# Mutating a minibinder against a Streptomyces DUF1905 protein

The target is a DUF1905 domain-containing protein from Streptomyces.

Target sequence: MSIVTRLHIDNGELTVRLPWRWALAARRRTVRLPLRFVDEVRVEPNWWRAVRPRPDPGYRFRPGRWCVGEIKHTRGRDFIALRARGPALVVSTSGRQAPYTRLALSTADPEADAARIRQGAKT

Starting binder: QDEKVYKKLKKIFKKEFKKGLTYKNFKKAMKKAIKVAKKNGATDLIAFAVMAMIKEYGLDLPFEEFLDEMN

Predicted complex (target, then binder):
């Protein structure tokens, strides 16, 4: 019964699909990132460490359950879509034209997803 | 209930911030909040309480350093 994001890689682009509840909270169904912007992919064991501590109203949370949305900061914006347990997949980007500086995502198999993104970014 | 614990955690931070919106008072609140959260088996709720305080008070805190102390 775990609610998580789903990841697809196609034509050099990572697409993140939000479950419907998170999509309503974030006012968007998907987040896209061209793989050419990917700098580093890691799995953060504790999801809360992937949340940049900024007073941004662009994300919402339900205590004990999830947090989702954008966190604006001085060098750009992060996108988070996290359940309130377990690890987070963290995709860091480079380049000023990247749509996000970081994605922090809960997925069903973050290690496998990290490997897929790393492999896709090589090309 | 998670809602009761979460509200209690927020209250701890708000009570310390009444004495001054300082990093020292944040650290005091954090130590108290950790004890309460562990007693109730709800350490993940600290992260949400801190997120709420950051939003409410416009804080720019070293959040990750303090969440390390929960382990």
């Amino acid at each position: 019964m775990s609610i998580v994001t789903r990841l697809h890689i196609d034509n050099g682009e990572l697409t993140v699909r939000l479950p419907w509840r998170w999509a309503l909270a974030a006012r968007r169904r998907t987040v896209r990132l061209p793989l050419r912007f990917v700098d580093e992919v890691r799995v953060e064991p504790n999801w809360w460490r992937a949340v940049r501590p900024r007073p941004d109203p662009g994300y919402r949370f339900r205590p004990g359950r999830w947090c989702v949305g954008e966190i604006k900061h001085t060098r750009g914006r992060d996108f988070i879509a996290l359940r309130a347990r377990g690890p987070a997949l963290v995709v860091s980007t480079s380049g000023r034209q990247a749509p996000y500086t970081r994605l922090a995502l809960s997925t069903a198999d973050p290690e496998a997803d990290a490997a897929r993104i790393r492999q896709g970014a090589k090309t | 209930q998670d809602e009761k614990v979460y509200k209690k955690l927020k209250k701890i931070f708000k009570k310390e911030f009444k004495k001054g919106l300082t990093y020292k008072n944040f650290k005091k609140a954090m130590k108290k909040a950790i004890k309460v959260a562990k007693k109730n088996g709800a350490t993940d709720l600290i992260a949400f309480a801190v997120m709420a305080m950051i939003k409410e008070y416009g804080l720019d805190l070293p959040f990750e350093e303090f969440l390390d102390e929960m382990n």

All structures and outcomes here come from computer prediction rather than measurement, and real binding may differ.

## M51→I and I54→E

Problem: The starting binder is the first reference, meaning the best design so far. In its third helix, M51 rests against target W47, Y59 and F61, and I54 against target P53, R54 and P55. What's the verdict on M51→I with I54→E?

Solution: Unfavourable, with weaker predicted binding. The mutant has no reliable placement. Branched isoleucine may lack methionine's reach among the aromatic rings, or glutamate may suit the prolines poorly.

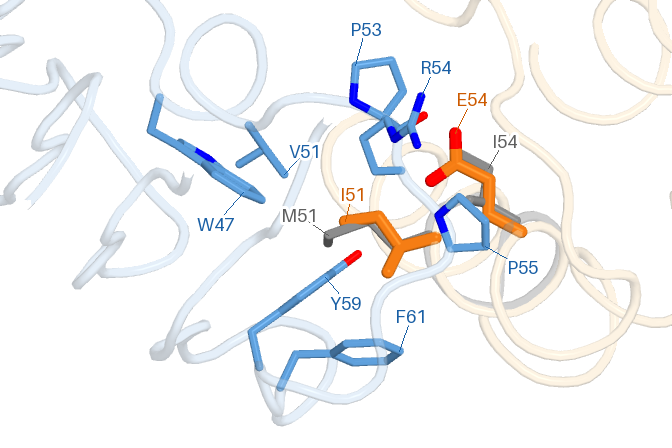
M51→I and I54→E overlaid on the reference pose near target W47, P53 and F61, with old side chains gray, new ones orange and target residues blue. Each close-up shows one of several predicted models, with close polar atoms joined by dashes; the text follows the consensus of the predictions, so the two can differ.

## M51→R and M70→F

Problem: Binder M51 sits among aromatic rings, and M70, in helix 4, touches target W48. Is M51→R with M70→F likely to gain or lose affinity?

Solution: It is likely to lose affinity, and its position becomes uncertain. Burying arginine's charge could be costly, though the stiffer phenylalanine may contribute.

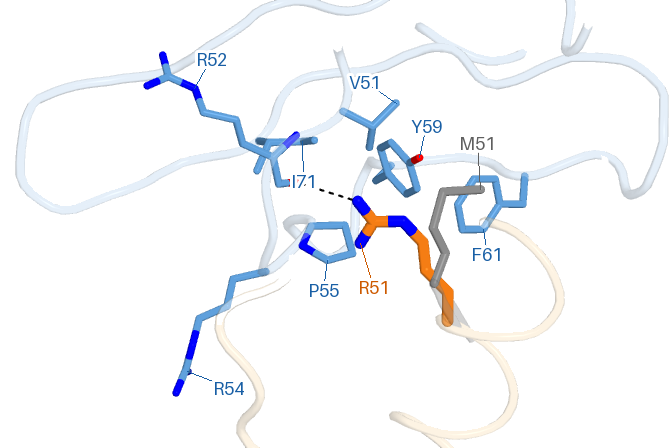
M51→R near target P55, Y59 and F61.

## A52→L and D60→G

Problem: Binder A52, in helix 3, grazes target F61, while loop residue D60 forms a salt bridge with target R54. Is A52→L with D60→G tolerated without loss of affinity?

Solution: No, predicted affinity falls, and no dependable complex emerges. Glycine cannot keep the salt bridge and may loosen the loop; leucine's share is unknown.

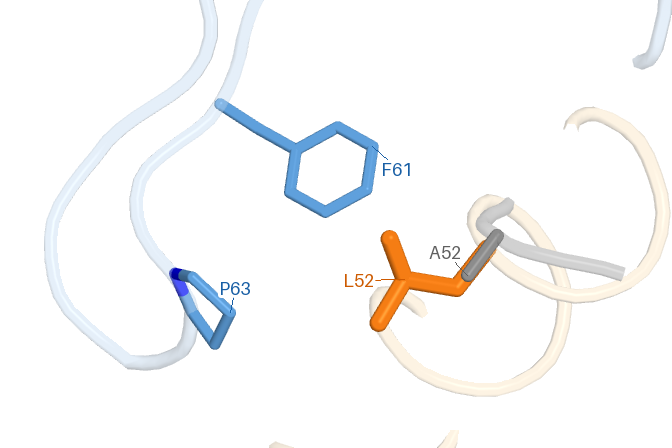
A52→L overlaid on the reference pose beside target F61 and P63.

## F48→D and F63→Y

Problem: Binder F48, in helix 3, nestles among target W47, F61, R62, P63, G64, W66 and A84. Binder F63, in helix 4, touches target P53. What does F48→D with F63→Y do to the strength of the complex?

Solution: Nothing notable is predicted, but the binder docks differently. D48 pairs with target R29, while Y63 touches target L24 and R27 and hydrogen-bonds to the L24 backbone. A similar outcome therefore does not mean the original site accepts aspartate. The reference stays.

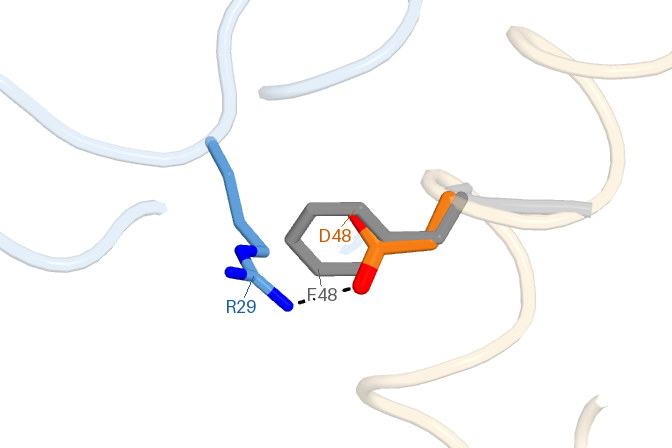
F48→D beside target R29, with the reference laid onto the mutant's pose.

## M51→V and K55→E

Problem: Binder M51 and its helix neighbour K55 both touch target Y59 and F61, and K55 hydrogen-bonds to the backbone of target D56 and Y59. Would M51→V with K55→E likely compromise the binder's hold?

Solution: Yes, the predicted hold weakens, with no clear docking position. Valine is shorter than methionine, and glutamate cannot donate lysine's hydrogen bonds; either could matter.

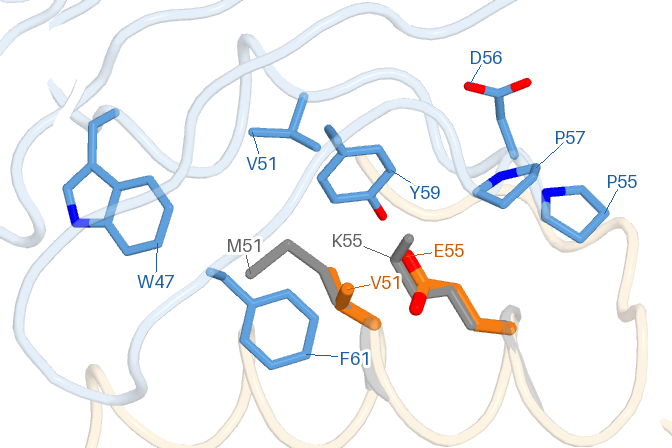
M51→V and K55→E overlaid on the reference pose near target D56, Y59 and F61.

## T43→V and I54→Q

Problem: Binder T43, in helix 3, has no consistent target contact, and I54 lies along target P53, R54 and P55. True or false: T43→V with I54→Q would boost affinity.

Solution: True, predicted affinity rises greatly. V43 meets target W48, and Q54 keeps isoleucine's contacts while hydrogen-bonding to the backbone of target P53 and R54. Binder D44, M51 and A52 gain contacts with target W48, V51 and F61 respectively, while binder A47 leaves W48. A nonpolar group plausibly suits the tryptophan, and an amide the loop's exposed backbone, though their contributions cannot be separated. This mutant becomes the reference.

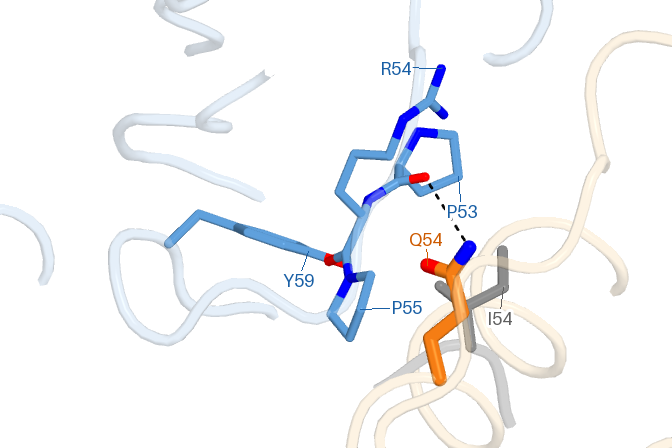
I54→Q beside target P53, R54 and P55.

## A52→M and L59→K

Problem: Binder A52 now rests on target F61, and loop residue L59 just brushes target P55. What's the verdict on A52→M with L59→K?

Solution: Favourable: predicted binding improves. M52 stays against F61, and K59 still only skims P55. Elsewhere, binder D2 gains a salt bridge with target R85 and binder D44 a hydrogen bond to its backbone, while binder M51 leaves target V51. Flexible methionine may fit the ring well, but the local contacts do not clearly explain the gain. Both mutations join the reference.

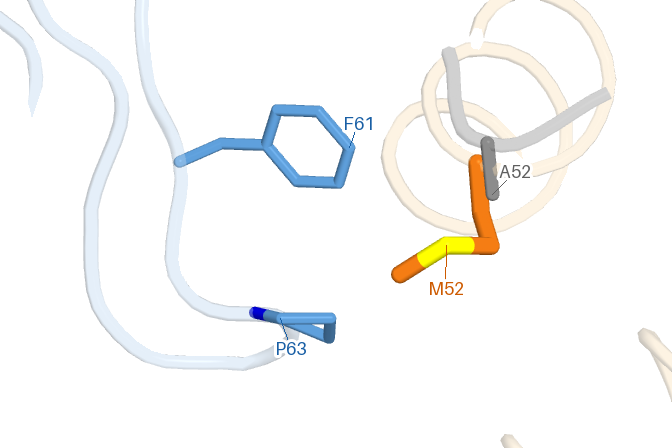
A52→M beside target F61 and P63.

## A42→L and E64→D

Problem: Binder loop residue A42 grazes target R85. Binder E64, in helix 4, touches target R52 and forms a salt bridge with target R54. Is A42→L with E64→D likely to gain or lose affinity?

Solution: It is likely to lose a great deal, and cannot be placed reliably. Aspartate keeps the charge but may fall short of R54, or leucine may crowd the loop.

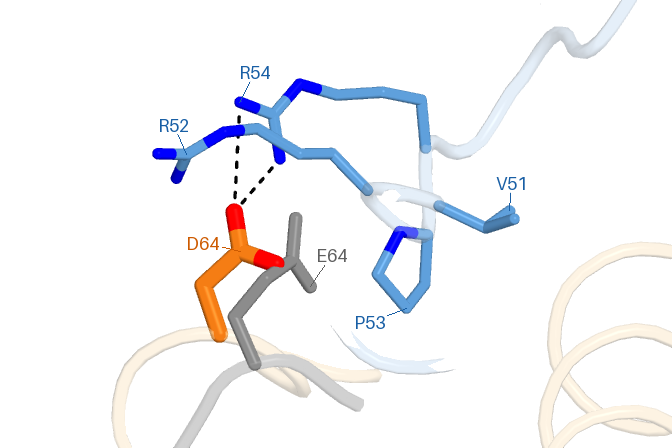
E64→D near target R52 and R54.

## F48→D and Q54→S

Problem: Binder F48 fills the site between target W47, F61 and W66, and Q54 hydrogen-bonds to the backbone of target P53 and R54. Is F48→D with Q54→S tolerated without loss of affinity?

Solution: No, predicted affinity drops sharply. The binder again docks differently, with D48 bridging to target R17 and R29 and S54 finding no lasting partner. Both D48 mutants shift, suggesting that aspartate favours arginines over the aromatic site.

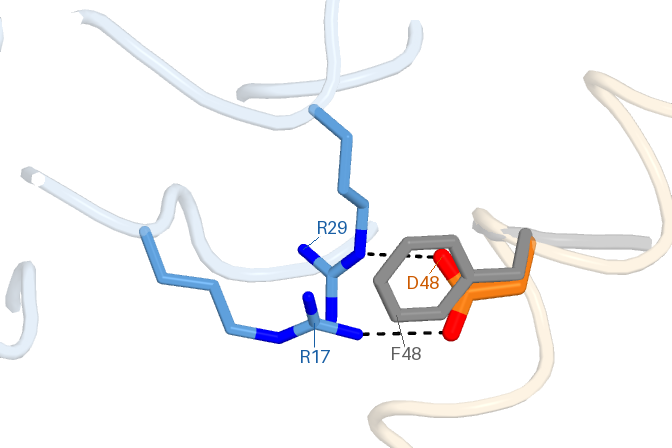
F48→D beside target R17 and R29, with the reference laid onto the mutant's pose.

## F63→Q and L67→V

Problem: In binder helix 4, F63 covers target P53, while L67 touches target W48 and R49 and hydrogen-bonds to R49 through its backbone. What does F63→Q with L67→V do to the strength of the complex?

Solution: It weakens the modelled complex greatly, leaving its arrangement uncertain. Both mutations reduce nonpolar surface, which probably loosens this helix's fit.

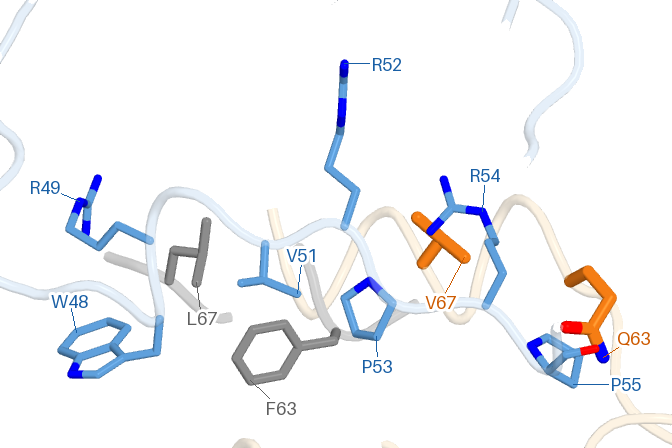
F63→Q and L67→V overlaid on the reference pose near target W48, R49 and P53.

## V43→P and F48→M

Problem: Binder V43 touches target W48, and F48 occupies the site lined by target W47, F61 and W66. Would V43→P with F48→M likely compromise the binder's hold?

Solution: Yes, probably severely, and no convincing placement is found. Methionine lacks the flat ring that seems to fit this site, and proline may distort the helix.

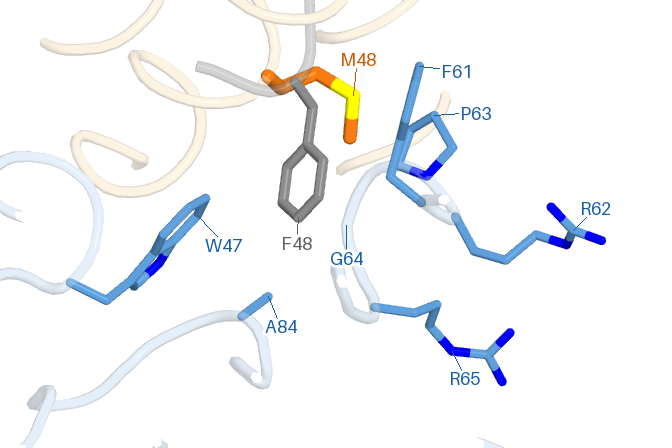
F48→M overlaid on the reference pose near target W47, F61 and P63.

## A47→L and N71→W

Problem: Binder A47, in helix 3, touches target W47, and the binder's terminal N71 hydrogen-bonds to target R49. True or false: A47→L with N71→W would boost affinity.

Solution: False; predicted affinity falls steeply. L47 reaches target W47, W48, V51 and P53, W71 meets target W48, and binder D60 gains contact with target R54. However, the N71 hydrogen bond disappears, as do both links to target R85 and binder M51's contact with target C67. The added bulk may nudge the binder away from better interactions.

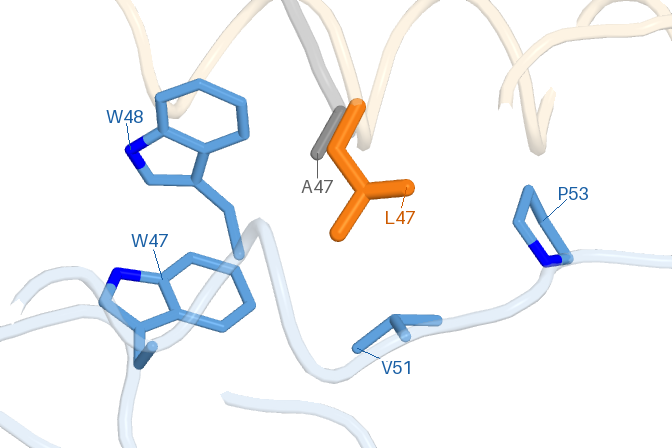
A47→L among target W47, W48, V51 and P53.

## M51→A and F63→I

Problem: Binder M51 touches target W47, Y59, F61 and C67, and F63 covers target P53. What's the verdict on M51→A with F63→I?

Solution: Unfavourable, with far weaker predicted binding and no settled position. Alanine probably leaves a gap among the aromatics, and isoleucine offers the proline no ring to stack against.

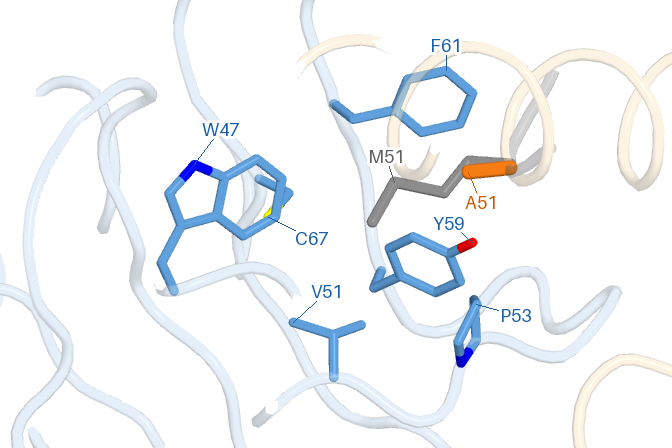
M51→A overlaid on the reference pose near target W47, Y59, F61 and C67.

## F48→E and Q54→K

Problem: Binder F48 sits among the target's aromatic rings, and Q54 follows the backbone of target P53 and R54. Is F48→E with Q54→K likely to gain or lose affinity?

Solution: It is likely to lose heavily, and its docking is unresolved. Glutamate brings charge to a largely nonpolar site, and lysine may be repelled by target R54.

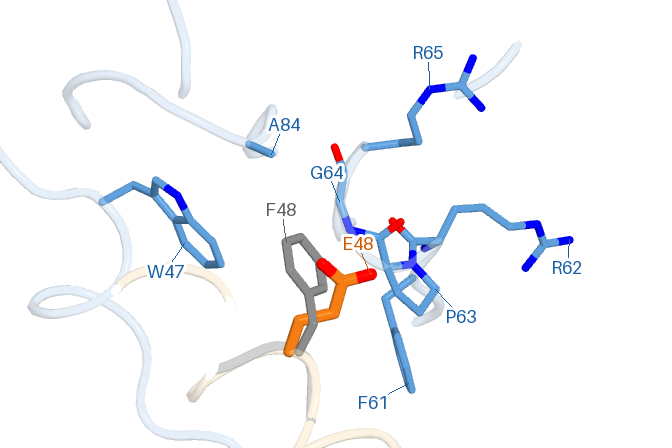
F48→E overlaid on the reference pose near target W47, F61 and P63.

## Q54→A and D68→E

Problem: Binder Q54 hydrogen-bonds to the target's loop backbone, and D68, in helix 4, forms a salt bridge with target R49. Is Q54→A with D68→E tolerated without loss of affinity?

Solution: No, much of the predicted affinity goes, along with any reliable placement. Losing the amide seems the likelier cause, although the longer acid could misalign the salt bridge.

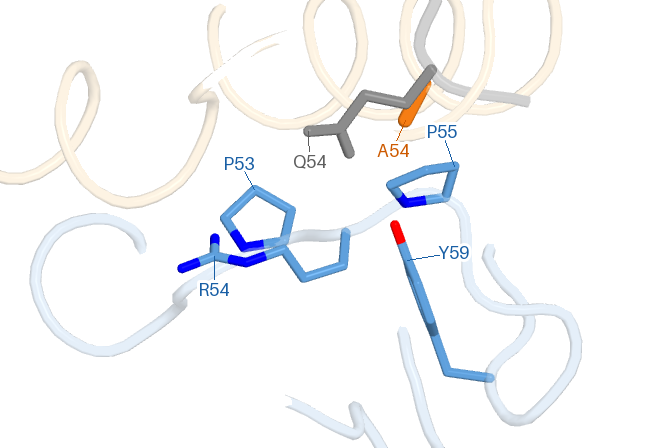
Q54→A overlaid on the reference pose beside target P53, R54 and P55.

## D44→G and E64→F

Problem: Binder D44, in helix 3, touches target W47 and W48 and hydrogen-bonds to the target R85 backbone. Binder E64 touches target R52 and pairs with target R54. What does D44→G with E64→F do to the strength of the complex?

Solution: It is predicted to weaken the complex greatly, with no trustworthy arrangement remaining. Neither replacement can make the old side chain's polar interaction, and glycine may also destabilise the helix.

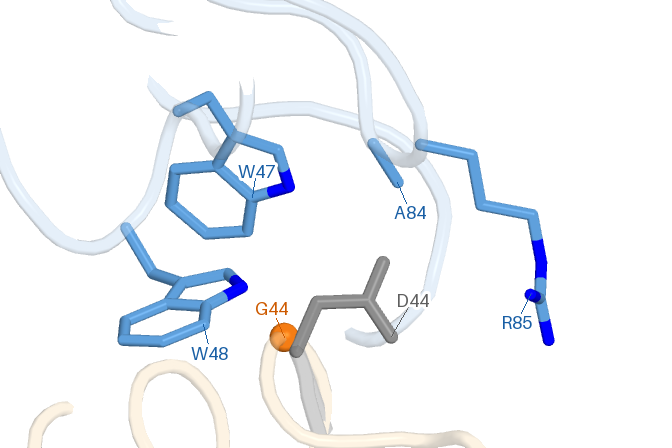
D44→G overlaid on the reference pose near target W47, W48 and R85.

## What this target wants from a binder

The best design carries T43→V, A52→M, I54→Q and L59→K. It is predicted to bind far better than the starting binder, through a confidently modelled interface.

Final binder: QDEKVYKKLKKIFKKEFKKGLTYKNFKKAMKKAIKVAKKNGAVDLIAFAVMMMQKEYGKDLPFEEFLDEMN

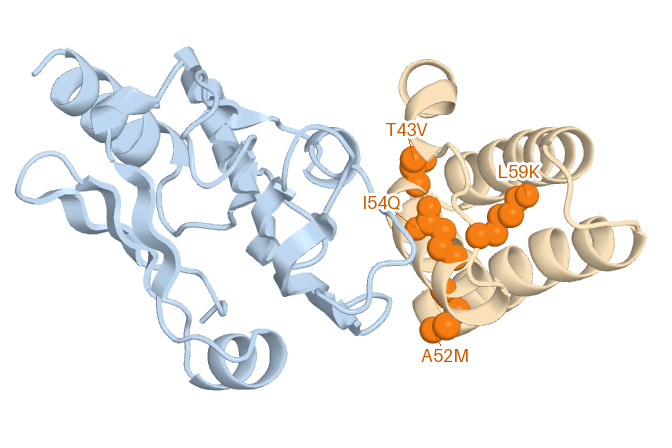
The final complex, with the target pale blue, the binder pale orange and side chains that differ from the start as orange spheres.

The predictions favour a nonpolar centre on binder helix 3: aromatic F48 among target W47, F61 and W66, flexible M51 and M52 against target F61, small A47 against target W47, and V43 against target W48. Alongside, they favour a neutral amide at binder position 54 for the target's P53–R54 backbone. On helix 4, binder F63 covers target P53, while L67 and M70 cover target W48.

Around this centre, the favoured design matches acids to target arginines: binder D2 with R85, D60 and E64 with R54, and D68 with R49. Binder D44 and N71 add hydrogen bonds.

The predictions argue against charge at binder positions 48, 51 and 54, shortening M51 or Q54, adding bulk at 47 and 71 together, and removing the peripheral acids. Because every mutant changes two residues, these preferences remain inferences about the individual positions.